Scientist: The target is the opioid growth factor receptor (OGFr) conserved domain-containing protein from Gammaproteobacteria.

Target sequence: MSEIARFISGEAPDKFGRNIEQLLAYNHFWLEHDHKYIQVLFPIDEGTKFNQHAPLVTVQDREQFANSLALRTAHLKALDLMLEFWGMVRNGDEISSLLPLSPTNHVWLKHHDHNQLRLTRAIRSLYLLGNERIARNLCDFLLSAAKQVGSVSEKTVRYWCHALEE

Starting minibinder: MRSKEEDLKEGEEEVEQLEKKYGGGNTNAESFELFADTLERAIEKRLPQSLVKKAYNLFVKVFGKEKVYEYMV

Predicted starting complex, target first:
Amino acid sequence: MSEIARFISGEAPDKFGRNIEQLLAYNHFWLEHDHKYIQVLFPIDEGTKFNQHAPLVTVQDREQFANSLALRTAHLKALDLMLEFWGMVRNGDEISSLLPLSPTNHVWLKHHDHNQLRLTRAIRSLYLLGNERIARNLCDFLLSAAKQVGSVSEKTVRYWCHALEE
Amino acid sequence: MRSKEEDLKEGEEEVEQLEKKYGGGNTNAESFELFADTLERAIEKRLPQSLVKKAYNLFVKVFGKEKVYEYMV
């Protein structure tokens, strides 16, 4: 198994010695303010200036996750943690909110918030790692919410849409 | 091993010094790294949430949301 797969499955820690179970136990304060966890929960195929520690998704990772329901299911545990923090819930493949859509209940409905970039990463990671239907449904929910509330920047909407592109 | 009280005092001093030295703006790439490191240590040591939030808010105030948000992703 790859480094990404071993971490997501709970068989090995990340490069900082943290197990996925420790990250899944984060409360909302640490989900907001710690940033080194998001890259290991939602690895993508491009590096960033500040996140050189993060493993990058390879074609081999994509094939491994596509062929393993167990890995795809384990990855959805990370999604469910973050959805709850972001004011959303998943039922099967569907994404929804139990609270009225607003910037108060959903930080990503503010005009500019770093969680909007984290959502872009989550969509991309889910798409790459074998959960494309859920990634598309998440993106569609975000776009519908942004249209309804009218507060999210056009730049952010473009980032969310582009996360699904090869 | 340092006590939690020693770690808290050190973290408070770091944030205070950053505010005194860079709160007026005279910043560069080296100062950005100092802010990032100070925030990182406070998070790693699980220092009180008020101090972590103060460090984060100062980082955003000095460098702006866009640059700090790139760091947070």

Colleague: Every structure and binding effect we discuss is a computational prediction, not a measurement.

Scientist: If we swap in L47T and V73M, does the binder hold onto the target any differently?

Colleague: Yes, it is predicted to lose hold badly. Loop residue L47 only grazes target W30, while terminal V73 rests on target L117 and hydrogen-bonds through its backbone to Q39 and N51. The variant has no reliable placement, so neither substitution can be singled out.

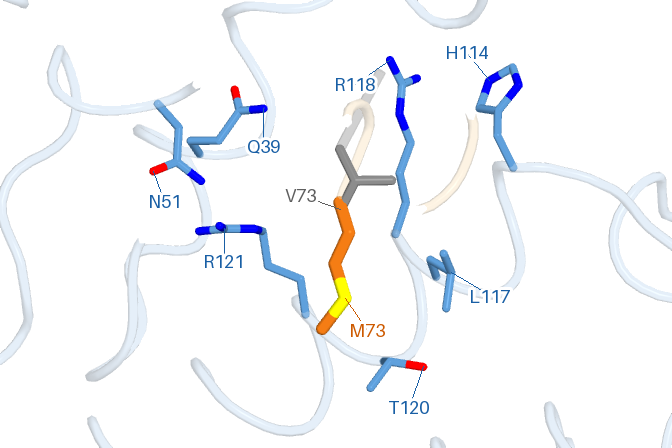
V73M near target Q39, N51 and L117, with the old side chain gray, the new one orange and target residues blue. Dashes in these pictures mark polar contacts in a single prediction; the text counts only contacts that most of the models share.

Scientist: Is binding stronger or weaker with Q49E and Y56F, in helix 3?

Colleague: Neither; about equal in the prediction. E49 lies against target F29 as glutamine does. F56 gives up tyrosine's hydrogen bond to target H114 and leans on H33, which binder V52 stops touching. We keep the starting design.

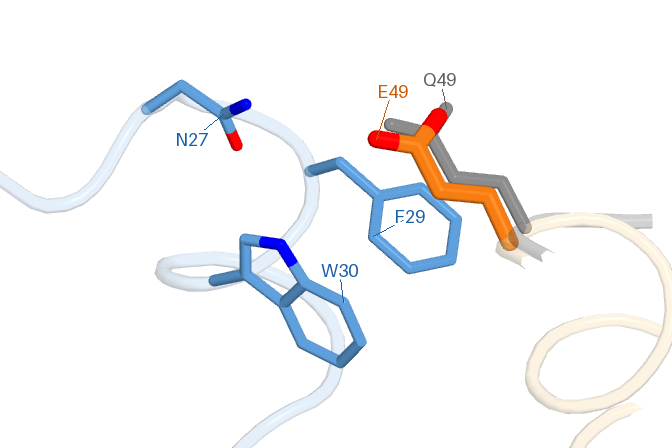
Q49E beside target N27, F29 and W30.

Scientist: Is E66L with V73Y an upgrade?

Colleague: No, a predicted downgrade. Leucine in helix 4 cannot keep the salt bridge to target K155. The bulky Y73 reaches target I44 and R121 but loses the backbone bonds to Q39 and N51, and binder M72 loses its contacts with target H33 and R118.

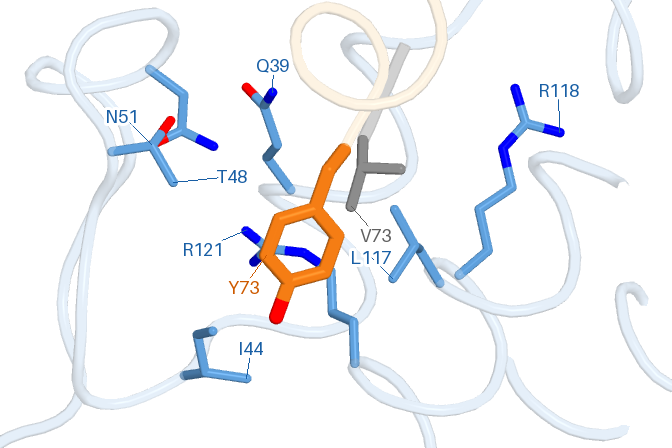
V73Y among target Q39, I44, N51, L117 and R121.

Scientist: Do I43V and E44D, in helix 2, change the hold?

Colleague: Yes, the modelled hold improves. The smaller V43 keeps target W30 and D34 and adds H33. D44 forms a salt bridge with target K36, where the longer glutamate has no lasting partner. Either could help, and both enter the working design.

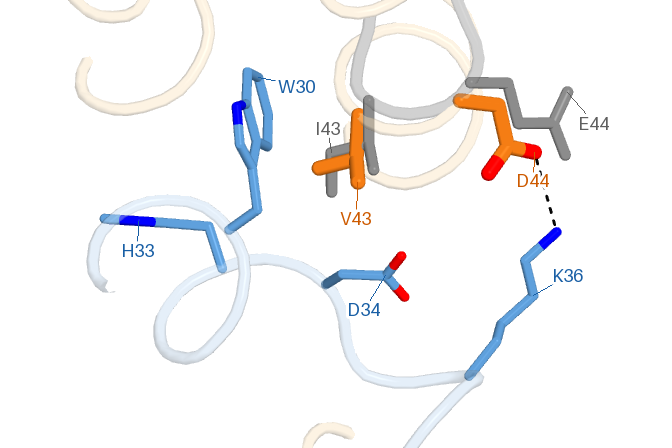
I43V and E44D with target W30, H33, D34 and K36.

Scientist: Stronger or weaker with E66D and M72A?

Colleague: Much weaker, by prediction. D66 hydrogen-bonds to target H112 but loses the K155 salt bridge. Methionine 72 nestles among target H33, H35 and H114, and of these alanine keeps only H35. Binder D44 also loses its bridge. Both new side chains may simply be too short.

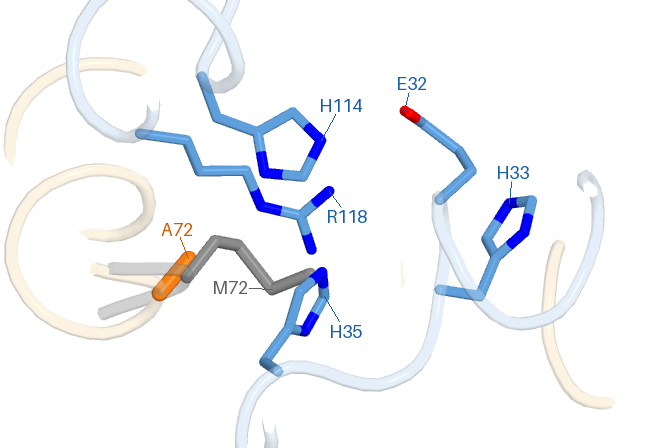
M72A near target H33, H35, H114 and R118.

Scientist: Would D44E with Y69H be an upgrade?

Colleague: No, a steep predicted downgrade, with no dependable bound arrangement. Position 44 merely reverts to its starting residue, so I suspect the loss of Y69, whose ring in helix 4 covers target H112, D113 and H114.

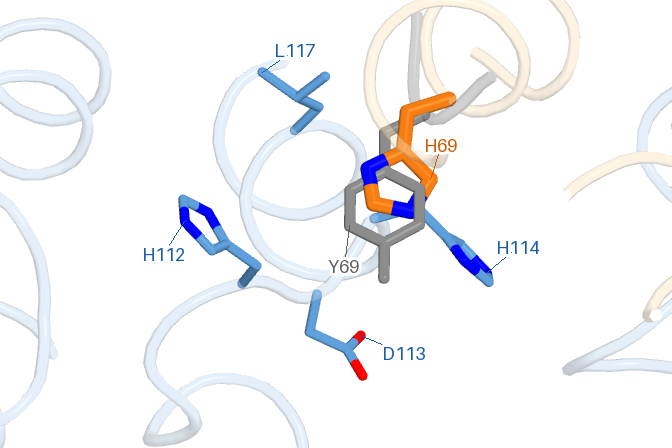
Y69H beside target H112, D113 and H114.

Scientist: Does the grip change with V52S and V73A?

Colleague: Yes, the predicted grip is far poorer. V52 sits against target F29, W30 and H33, and V73 against L117. Both substitutions remove hydrophobic surface, a plausible cause, though the variant's position is too uncertain to show it.

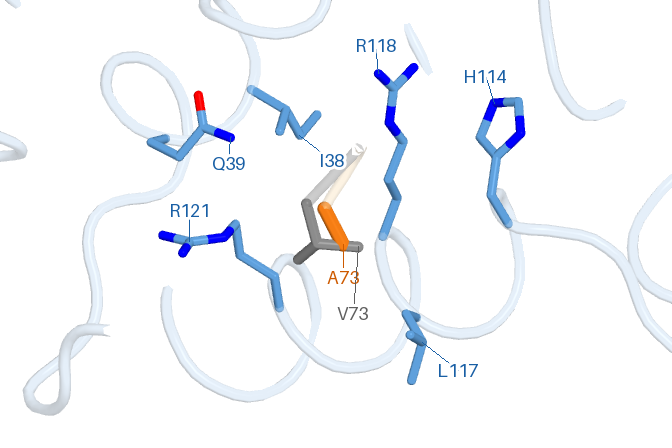
V73A near target Q39, L117 and R121.

Scientist: And Y56I with V73I: stronger or weaker?

Colleague: Far weaker in the model, with no convincing placement. Isoleucine removes the ring that meets target H33 and enlarges the residue beside L117. Hydrophobicity alone is apparently not enough.

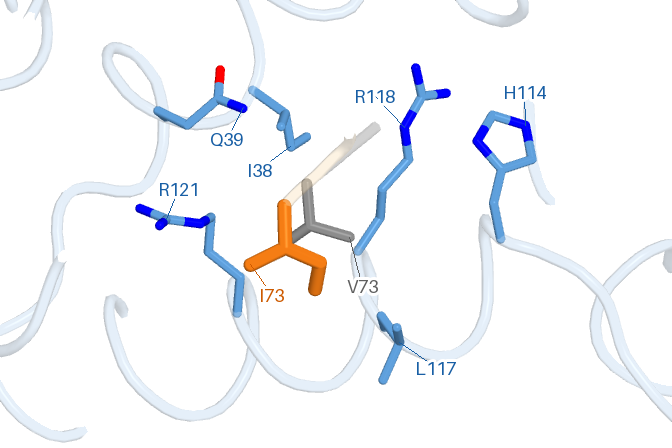
V73I near target Q39, L117 and R121.

Scientist: Is Q17E with L39F an upgrade?

Colleague: Yes, a predicted upgrade. Position 17, in helix 1, stays off the target. In helix 2, F39 reaches target H33, which leucine does not steadily touch. That ring contact is the likelier explanation, though it isn't isolated. Both join the working design.

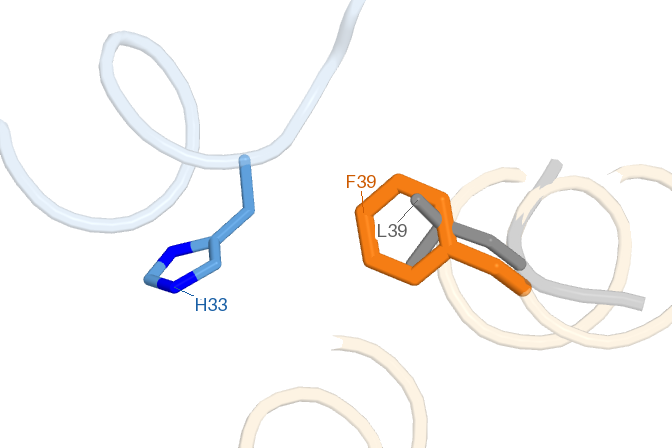
L39F beside target H33.

Scientist: Do Y56Q and V73T alter the hold?

Colleague: Yes, it is expected to loosen. Q56 only brushes target H33 and lacks the H114 bond, and binder F39 and M72 also leave H33. T73 keeps target L117 and adds R118, its backbone trading N51 for R121. Thinner packing around H33 may be the cost.

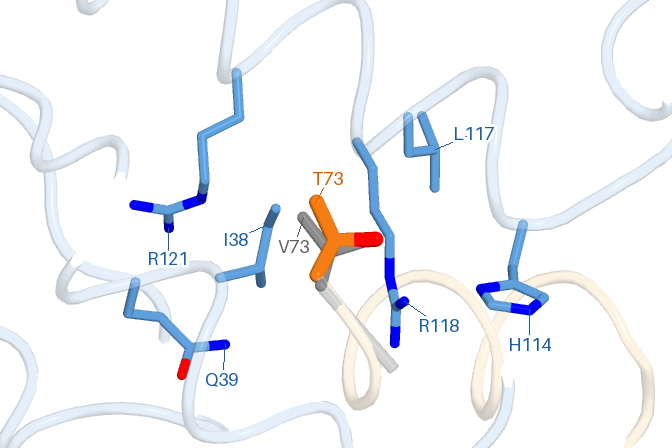
T73, from V73T, among target Q39, L117, R118 and R121.

Scientist: Which way does binding go with E40A and V52F?

Colleague: Much weaker, as computed. Alanine removes a salt bridge from helix 2 to target K36, and phenylalanine may crowd target F29, W30 and H33. With no trustworthy complex, the cause stays open.

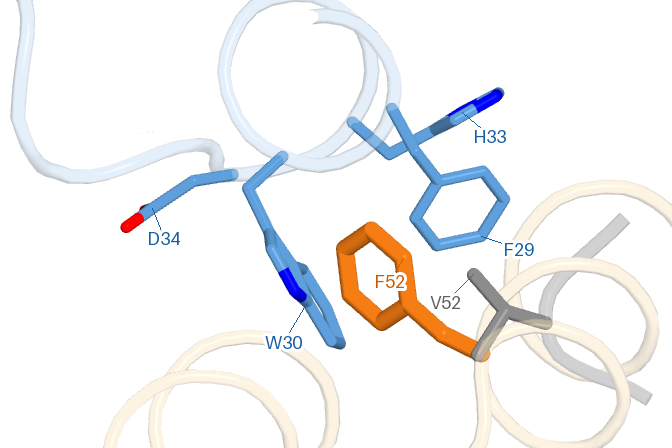
V52F against target F29, W30 and H33.

Scientist: Is K65S with Y69L an upgrade?

Colleague: No, a large predicted downgrade. S65 loses lysine's faint touch on target H112, and L69 keeps target D113 and H114 but also leaves H112. Alongside Y69H, this suggests the site suits tyrosine's broad ring.

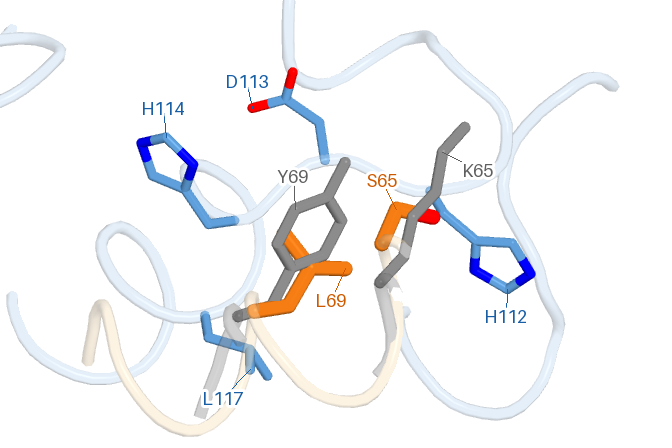
Y69L and K65S near target H112, D113 and H114.

Scientist: With Y56F and Y71F, does the binder hold any differently?

Colleague: Yes, it is predicted to hold better. The lost hydroxyls take with them hydrogen bonds to target H114 and H35, but F56 stays on target H33 and F71, in helix 4, on H35 and F50. F71 also gains a backbone bond to target N51. The rings seem to matter more than the hydroxyls. Both go into the working design.

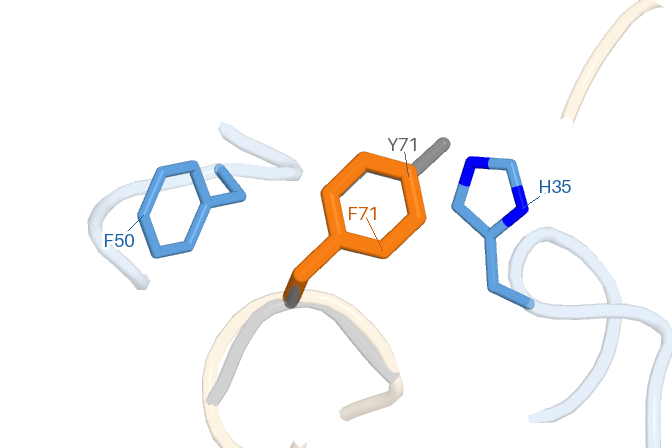
Y71F beside target H35 and F50.

Scientist: Stronger or weaker with K65T and F71Q?

Colleague: Predicted binding is far weaker. T65 hardly reaches target H112. Q71 keeps target F50 but loses H35 and N51, while binder K67 and E70 slip off F50 and M72 off H33. The ring at 71 may brace its neighbours.

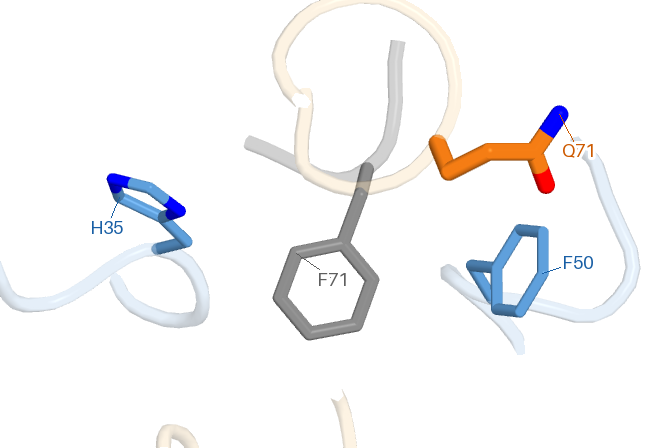
F71Q beside target H35 and F50.

Scientist: Is K4R with Q49E an upgrade?

Colleague: No, more of a sidegrade in the prediction. Position 4, in helix 1, has no steady partner either way, and E49 again rests on target F29. Binder K67 leaves target F50 at little apparent cost. The working design stands.

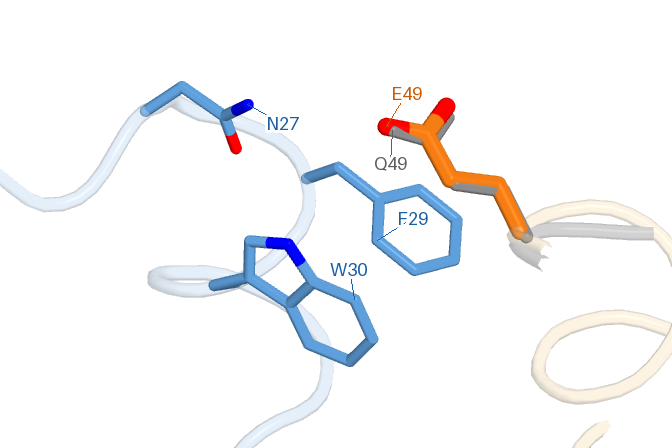
Q49E near target N27, F29 and W30.

Scientist: Do V52I and M72I change the hold?

Colleague: Yes, the computed hold falls sharply, and the binder finds no credible position. Isoleucine adds bulk against target F29, W30 and H33, and its branched shape may not fit among the target histidines as flexible M72 does.

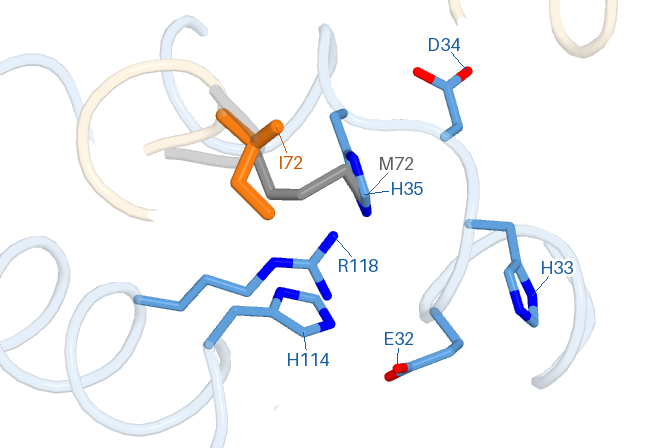
M72I among target H33, H35, H114 and R118.

Scientist: Which design comes out best overall?

Colleague: The one carrying Q17E, L39F, I43V, E44D, Y56F and Y71F. It is predicted to bind far better than the start, with a confidently modelled interface.

Final sequence: MRSKEEDLKEGEEEVEELEKKYGGGNTNAESFELFADTFERAVDKRLPQSLVKKAFNLFVKVFGKEKVYEFMV

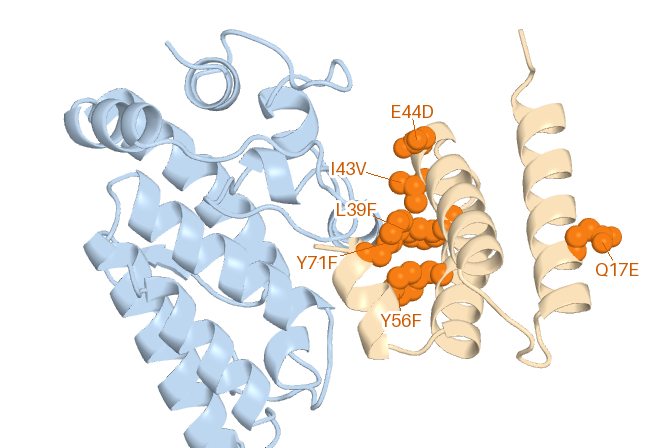
The final complex, with the target pale blue, the binder pale orange and side chains that differ from the start as orange spheres.

Scientist: So what does this target want from a binder?

Colleague: The predictions favor close packing on its aromatic residues and histidines: valines at binder 43 and 52 against target W30, phenylalanines at 39 and 56 on target H33, and another at 71 on target H35 and F50. They also favor Y69 across target H112 to H114, flexible M72 among the histidines, and compact V73 on target L117, with its backbone free to hydrogen-bond. Acidic binder residues meet the target's lysines: E40 and D44 at K36, and E66 at K155. Position 49 accepts glutamine or glutamate.

They argue against replacing the rings at 56, 69 and 71 with smaller side chains, or changing V52, E66, M72 or V73. Since substitutions come in pairs, each preference remains an inference.